# A nanobody against a RelE/ParE-like toxin

A tyrosine on one of the target's helices was the landmark of this site, with an arginine about a turn to one side and a glutamate a turn to the other. The target was the toxin component of a bacterial toxin-antitoxin system, of the RelE/ParE-like kind, and the binder was a 121-residue nanobody. All structures and binding effects here were inferred by computation, not observed.

Target sequence: MPIQHKIYPEARRRMIDIWHYTDKKWGEQQADKYIRGIYNAIEKASESKYLWRKVEHEEIKGIFYIIYQYHHIFFRELSEGRLGVVNVLHSRMDIPSRLKESIE

Starting nanobody: QVQLVESGGRLVQTGGSLRLSCAASGDIFRILYMGWFRQAPGKEREFVAAINWGGDRTYYADSVAGRFTISRDNAKNTVALQMNSLKPEDTAIYYCAAIDILGEWGEYAYWGQGTQVTVSS

This is the structural model for those sequences.
Amino acid sequence: MPIQHKIYPEARRRMIDIWHYTDKKWGEQQADKYIRGIYNAIEKASESKYLWRKVEHEEIKGIFYIIYQYHHIFFRELSEGRLGVVNVLHSRMDIPSRLKESIE
Amino acid sequence: QVQLVESGGRLVQTGGSLRLSCAASGDIFRILYMGWFRQAPGKEREFVAAINWGGDRTYYADSVAGRFTISRDNAKNTVALQMNSLKPEDTAIYYCAAIDILGEWGEYAYWGQGTQVTVSS
Repeated sequence: MPIQHKIYPEARRRMIDIWHYTDKKWGEQQADKYIRGIYNAIEKASESKYLWRKVEHEEIKGIFYIIYQYHHIFFRELSEGRLGVVNVLHSRMDIPSRLKESIE
Repeated sequence: QVQLVESGGRLVQTGGSLRLSCAASGDIFRILYMGWFRQAPGKEREFVAAINWGGDRTYYADSVAGRFTISRDNAKNTVALQMNSLKPEDTAIYYCAAIDILGEWGEYAYWGQGTQVTVSS
């Protein structure tokens, strides 16, 4: 049975926004491909901790990230090999500010 | 919303083969995994097989590994379960199910109504 990762509310909102933006610019097939690419990256991260980067910030603890194309995927470790995805932010965003809001 | 509709369940003889199909419609982009569960009379629903959207990750319950094959046709948004070397123990209602890529907890959020498979001696 596949391991099922959790997508937190802010991350879900961002993934929906990413889908719509990509659909508007590049069409539905590209939007589908990109969103599924994000989830595939999450699955690969869950299998390979050496890929994880730690978020270094005094007010942000226990959060790691990986990069998929133009987005940073932020997550925490859950039980039984699962990940909790707390946010998905475009690499050009103010990441510390946006990330602190999503973990509150 | 995602809707799932199963088809193909029927009576077959022990040792026979059967192919089930599941058609998905609605918000297809939300489907991360599609798969099959089954429930025999008096037993709890159990996992049978699952496949991800890309087709590169497949999973099988130990009881069906080597006999059943899950596959998908993304052009038709369908998933199939080829069941070979059927045994009376495979008698059950077979349900198609899907994991929502955007689900709050990665549960099987979408379910079909089921299709009956009966394997006679």

Numbering runs sequentially along each chain, without an antibody scheme. The tyrosine was target Y39, between R36 and E43, and the site extended to the helix carrying R12 and the N-terminal loop around Q4. Every edit was made in the nanobody, and each step was compared with the template, the best design up to that point.

## The helices carrying Y39 and R12

In step 1, L32V, Y33F and L102I together made for a worse predicted binder. In CDR1, L32 had rested on target Y39, while Y33 had touched P2 and hydrogen-bonded to E43. In CDR3, L102 had lain against target M15 and I16. The variant could not be placed reliably, so neither the lost hydroxyl nor the altered branching could be singled out, and the template stayed.

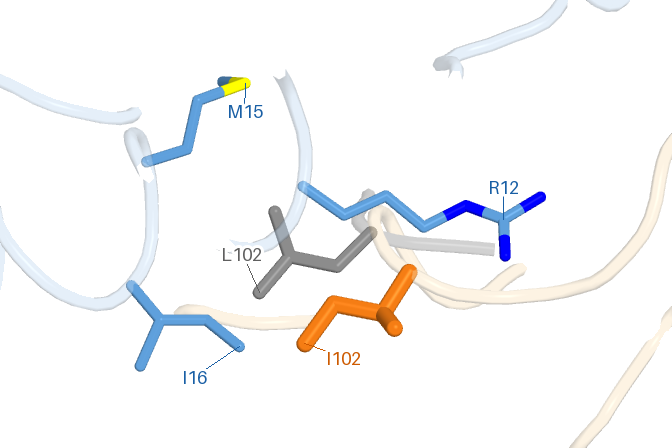
L102I beside target R12, M15 and I16, with the old side chain gray, the new one orange and target residues blue. Only one of the repeated predictions is pictured each time, with dashes for its possible hydrogen bonds; only those that persist from model to model count as bonds in the text.

With I31V, N52Y and I99Q engineered in at step 2, the target was predicted to find the nanobody a tighter partner. In CDR2, N52 had made no lasting contact, whereas Y52 lay against target Y39 and E43 and hydrogen-bonded to N40. Q99 in CDR3 replaced a nonpolar contact with target Q4 by a hydrogen bond, and V31 in CDR1 kept the backbone bond to R36. Both new polar side chains plausibly suited their neighbours, but the pose also shifted, so credit belonged to the set. All three edits entered the template.

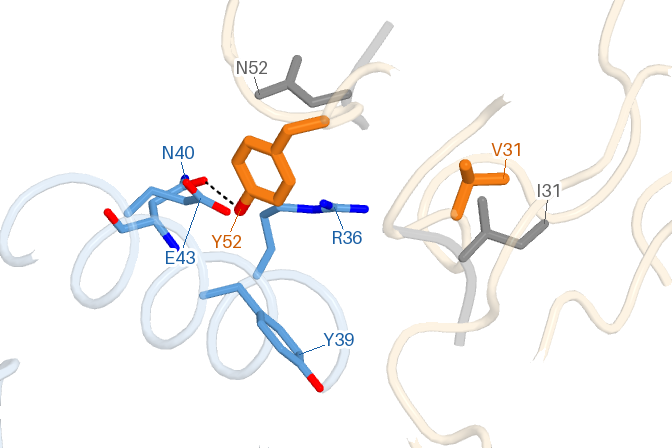
N52Y and I31V with target R36, Y39, N40 and E43.

In step 3, variant D27N behaved as an improved binder in the modelling. D27, in CDR1, had no stable partner, but N27 hydrogen-bonded to target D32. An amide can donate a hydrogen bond where a carboxylate cannot, and removing a negative charge near target E28 and D32 probably eased repulsion too. The edit was kept.

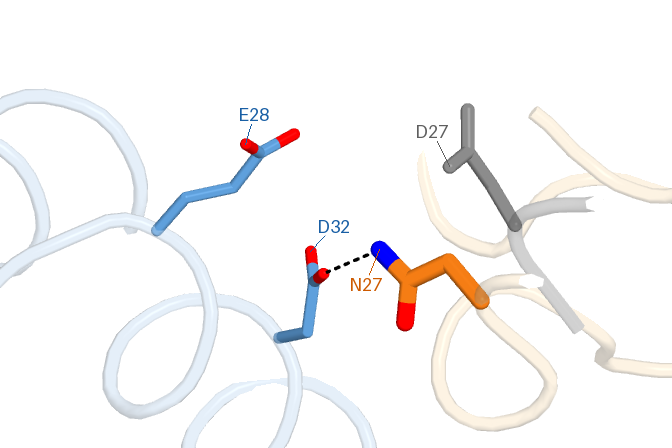
D27N beside target E28 and D32.

## The N-terminal loop and the surroundings of Y39

Against the target, W105F in step 4 made for a worse predicted binder. In CDR3, W105 had covered target Q4, H5 and K6 and hydrogen-bonded to the H5 backbone. F105, which had no donor in its ring, sat instead against H5, I7 and Y39, and binder E104 lost a salt bridge to R12. Moving away from Q4 and K6 may have been costly in this setting. W105 stayed.

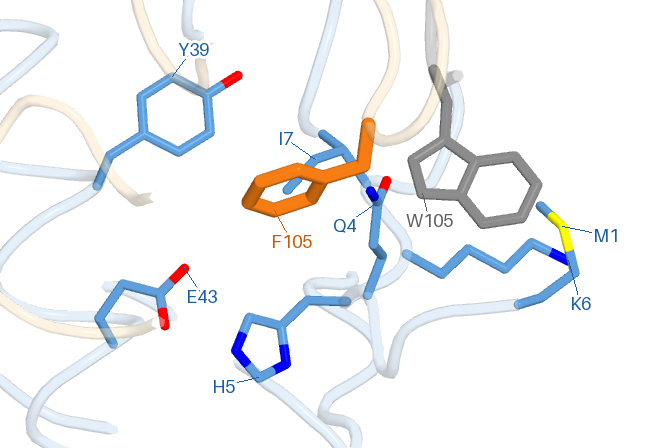
W105F among target Q4, H5, K6, I7 and Y39.

With Y52V in step 5, the target was expected to find the nanobody a much looser partner. No dependable pose emerged. Valine presumably could neither span target Y39 and E43 nor replace the tyrosine's hydrogen bonding to N40. This single edit suggested that the template, which kept Y52, relied heavily on it.

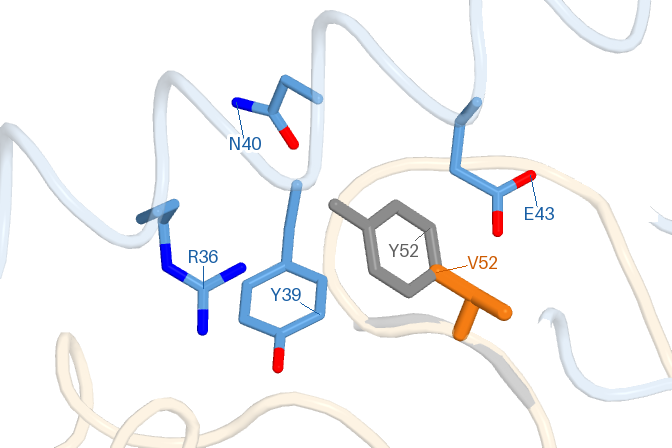
Y52V laid onto the earlier pose, with target R36, Y39, N40 and E43.

In step 6, variant W105Y was modelled as a compromised binder and was set aside. Y105 touched target Q4, H5, I7 and Y39 and hydrogen-bonded to E43, but gave up K6 and the bond to the H5 backbone. Both smaller rings had now drifted toward Y39, which hinted that staying along the loop was worth more than a new bond elsewhere.

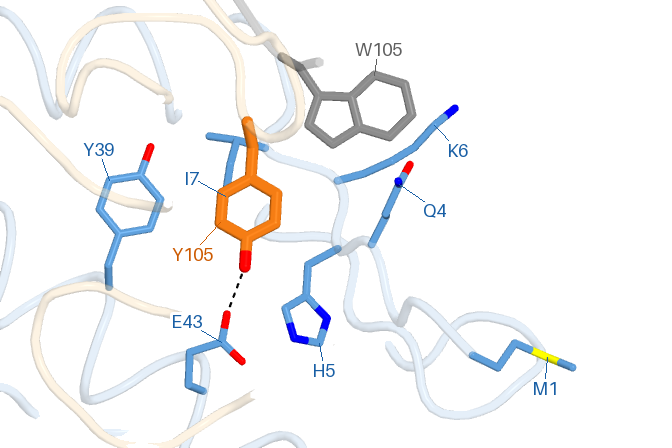
W105Y among target Q4, H5, K6, I7, Y39 and E43.

In step 7, L32M made for a far worse predicted binder. L32 had pressed on target Y39, and with methionine the complex had no trustworthy arrangement. Methionine is also hydrophobic but is longer and more flexible, so leucine's shape probably mattered. L32 was retained.

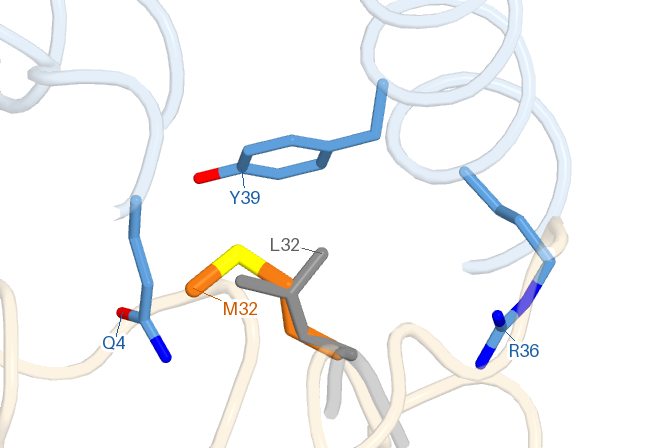
L32M near target Q4, R36 and Y39.

## CDR1 and CDR2 along the helix face

Once F29L was introduced in step 8, the target was predicted to find a tighter partner. F29, in CDR1, had leaned on target K33 and made a backbone hydrogen bond to R36. L29 kept both and added contact with D32, while binder I28 regained a backbone bond to R36. The smaller side chain may have let the loop settle against the helix. The edit joined the template, even though Y33 lost its bond to target E43 and E104 its salt bridge to R12.

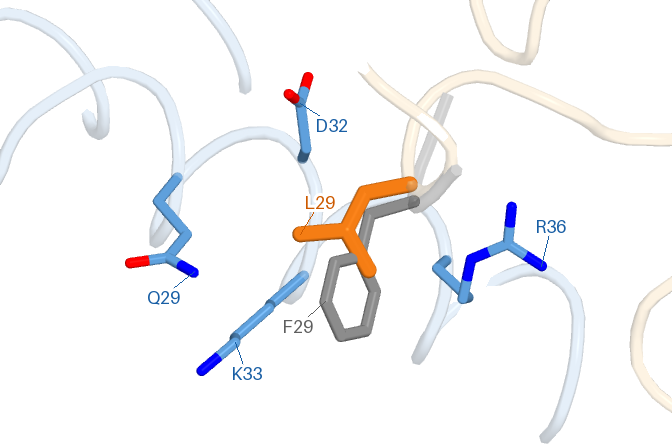
F29L with target Q29, D32, K33 and R36.

In step 9, variant I28T behaved as a severely compromised binder in the prediction and was dropped. I28 had bonded to target R36 through its backbone, whereas T28 only grazed it, and binder R30 came away from D32. The isoleucine side chain may have supported the shape of CDR1, although the contacts alone did not explain so large a loss.

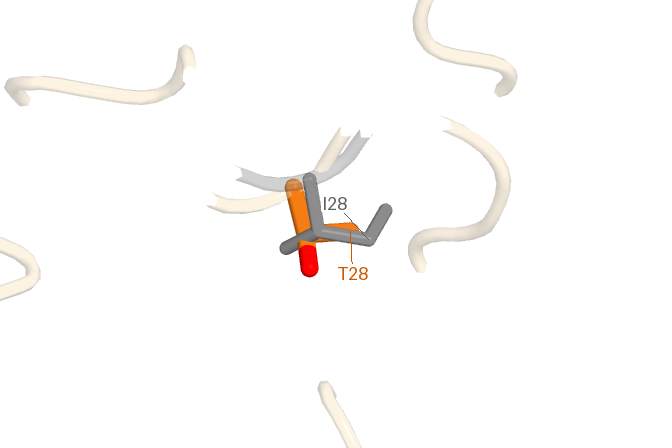
I28T, with no target residue close enough to be drawn.

Against the target, L32K, Y52S and G54A in step 10 made for a far worse predicted binder, with no reliable pose. Lysine put a charge where leucine had met target Y39, serine removed the ring spanning Y39 and E43, and alanine enlarged a CDR2 glycine that had skimmed R36 and N40. The result agreed with the earlier sensitivity of positions 32 and 52, but isolated no edit. None was kept.

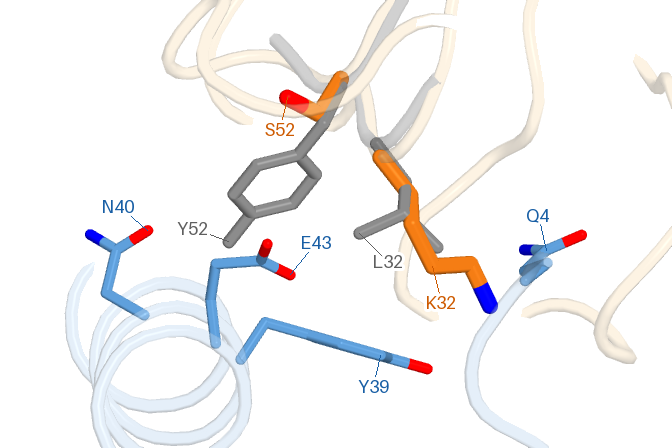
Y52S and L32K laid onto the earlier pose, with target Q4, Y39, N40 and E43.

With N27G in step 11, the target was expected to find a much looser partner. Glycine could not maintain the hydrogen bond to target D32. Binder L29 also left D32 and K33, and I28 lost its bond to R36. The asparagine therefore seemed to secure this stretch of CDR1, beyond merely being uncharged, and it stayed.

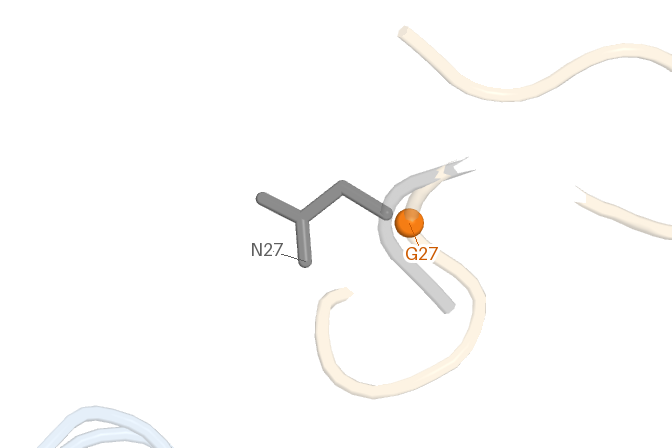
N27G with the old binder laid onto the new pose, and no target residue close enough to be drawn.

## CDR3 beside R12

In step 12, variant G103D was computed to be a badly compromised binder. The backbone of G103 had hydrogen-bonded to target R12, but D103 hardly reached it, and binder L102 lost contact with I35. An acid beside an arginine can look attractive, yet this turn probably needed glycine's backbone freedom. G103 remained.

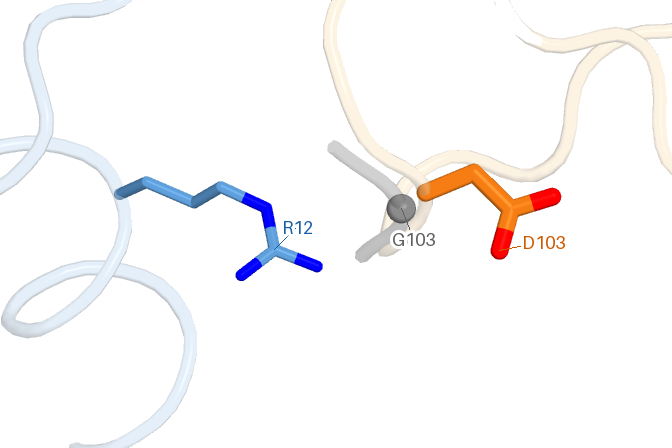
G103D beside target R12.

In step 13, E104D made for a worse predicted binder and was not adopted. E104 had only brushed target R12, while the shorter D104 formed a salt bridge with it. The contacts did not explain this outcome, a reminder that a new ion pair need not be a net gain.

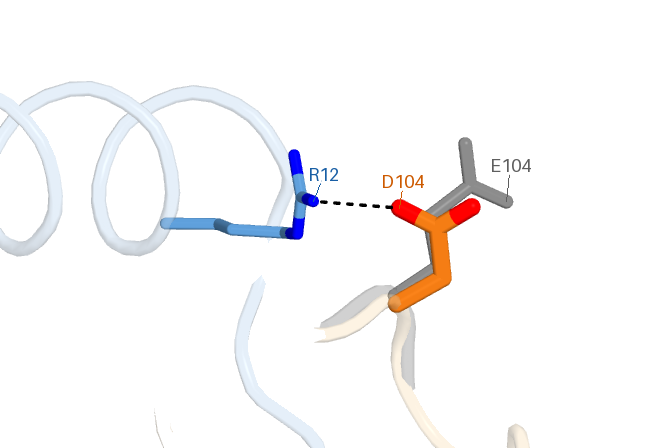
E104D beside target R12.

With R57L, I101V and E104W built in at step 14, the target was predicted to find a much looser partner. In CDR2, R57 had formed a salt bridge with target E43 and a hydrogen bond with S46, neither available to leucine's side chain. Valine shortened I101, which had lain against D32, I35 and Y39, and tryptophan added bulk near R12. No credible pose remained to apportion the loss, and the template was unchanged.

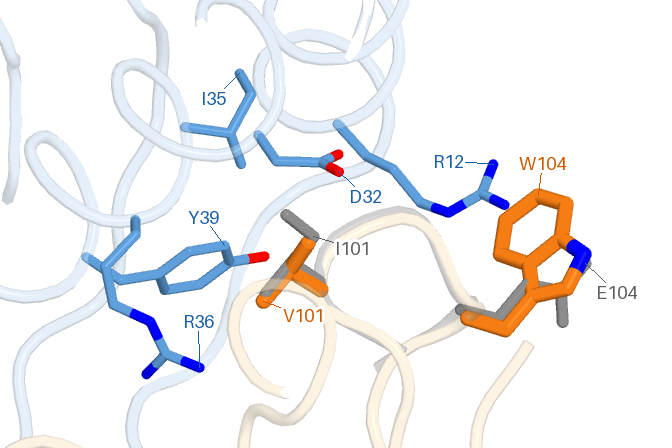
I101V and E104W with target R12, D32, I35, R36 and Y39.

In step 15, the variant carrying G54D, I101L and E104V was modelled as a severely compromised binder. Locally it looked reasonable: D54 hydrogen-bonded to target N40, L101 added R36 to the isoleucine's contacts, and V104 touched R12. In CDR1, however, N27 lost target D32, I28 lost R36 and L29 lost K33. That loosening may have outweighed the gains, though its source was unclear. The set was discarded.

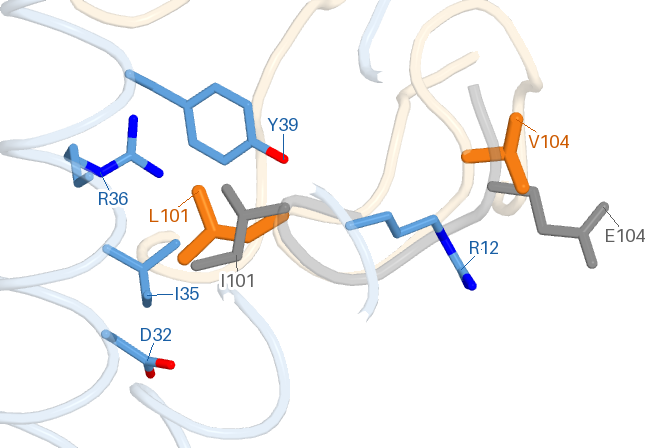
I101L and E104V with target R12, D32, I35, R36 and Y39.

## Between Q4 and E43

Against the target, Y33F alone in step 16 made for a worse predicted binder. Both rings rested on target Q4, and the tyrosine had no steady hydrogen bond to lose in this template. Binder I28 did lose its backbone bond to R36, but other contacts appeared, leaving the cause uncertain. Y33 was kept.

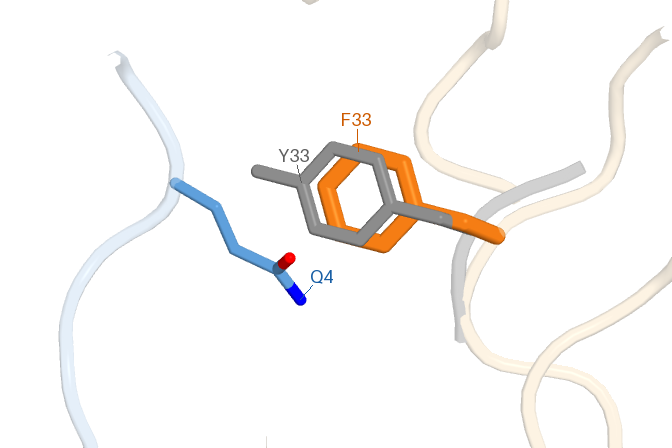
Y33F beside target Q4.

With R57Y in step 17, the target was expected to find a looser partner. Y57 still lay against target E43 and hydrogen-bonded to the I3 backbone, but the salt bridge to E43 and the bond to S46 were gone. A positive charge appeared to suit this spot better, and R57 stayed.

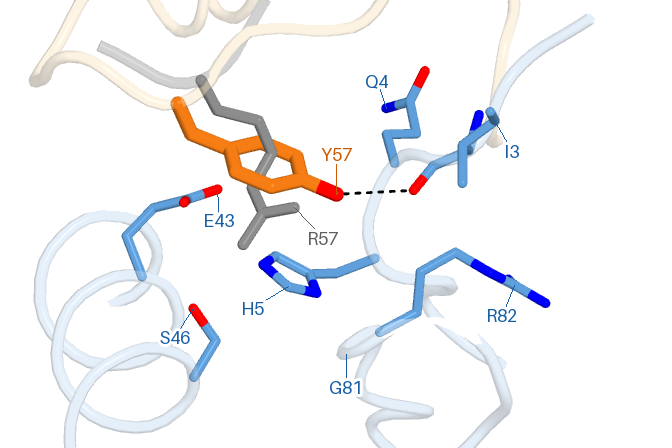
R57Y with target I3, Q4, H5, E43 and S46.

In step 18, the variant combining G54D, Y59L and W105F behaved as an improved binder in the modelling. D54 formed a salt bridge with target R36, which glycine had scarcely touched. In CDR2, L59 reached target Q4 as well as the I3 that tyrosine had met. F105 lost the bond to the H5 backbone but this time lay along Q4, H5 and K6. W105F had fared worse alone, and G54D in other company, so the gain could be assigned only to the combination in this template. All three were kept.

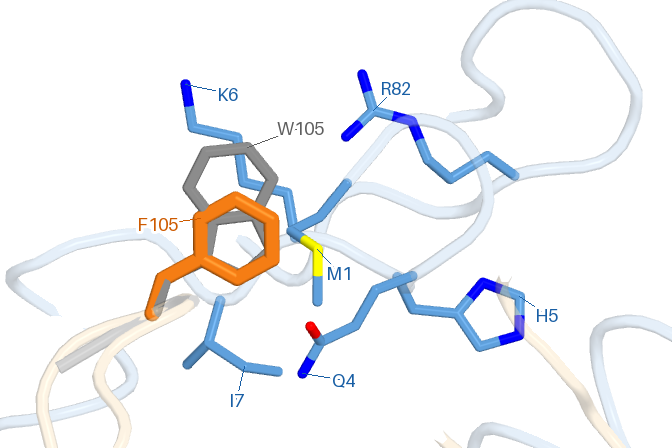
W105F with target Q4, H5, K6 and R82.

## What this target wants from a binder

The design from step 18 was the best overall, predicted to bind far better than the start and with a confidently modelled interface. It carried D27N, F29L, I31V, N52Y, G54D, Y59L, I99Q and W105F.

Final nanobody: QVQLVESGGRLVQTGGSLRLSCAASGNILRVLYMGWFRQAPGKEREFVAAIYWDGDRTLYADSVAGRFTISRDNAKNTVALQMNSLKPEDTAIYYCAAQDILGEFGEYAYWGQGTQVTVSS

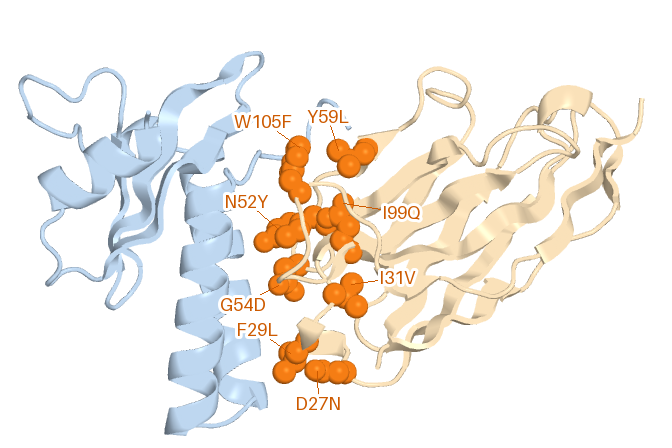
The whole final complex, with the target pale blue, the binder pale orange and side chains that differ from the start as orange spheres.

The predictions favored a firm hold around target Y39, with leucine at binder position 32 and tyrosine at 52, whose ring and hydroxyl suited Y39, N40 and E43. Near target D32 and K33 they favored an amide at 27, isoleucine at 28 and leucine at 29, with the CDR1 backbone bonded to R36. Target E43 was best met by arginine at 57, and R12 by the backbone of L102 and G103. Along the N-terminal loop, they favored tyrosine at 33 and an aromatic at 105 that stayed against Q4 and K6. D54, L59, Q99 and F105 had support only within combinations.

The predictions argued against shrinking position 52, replacing L32, removing the charge at 57 or giving 103 an aspartate. Above all, they disfavored edits that loosened CDR1 from the helix, even when those edits made attractive contacts of their own.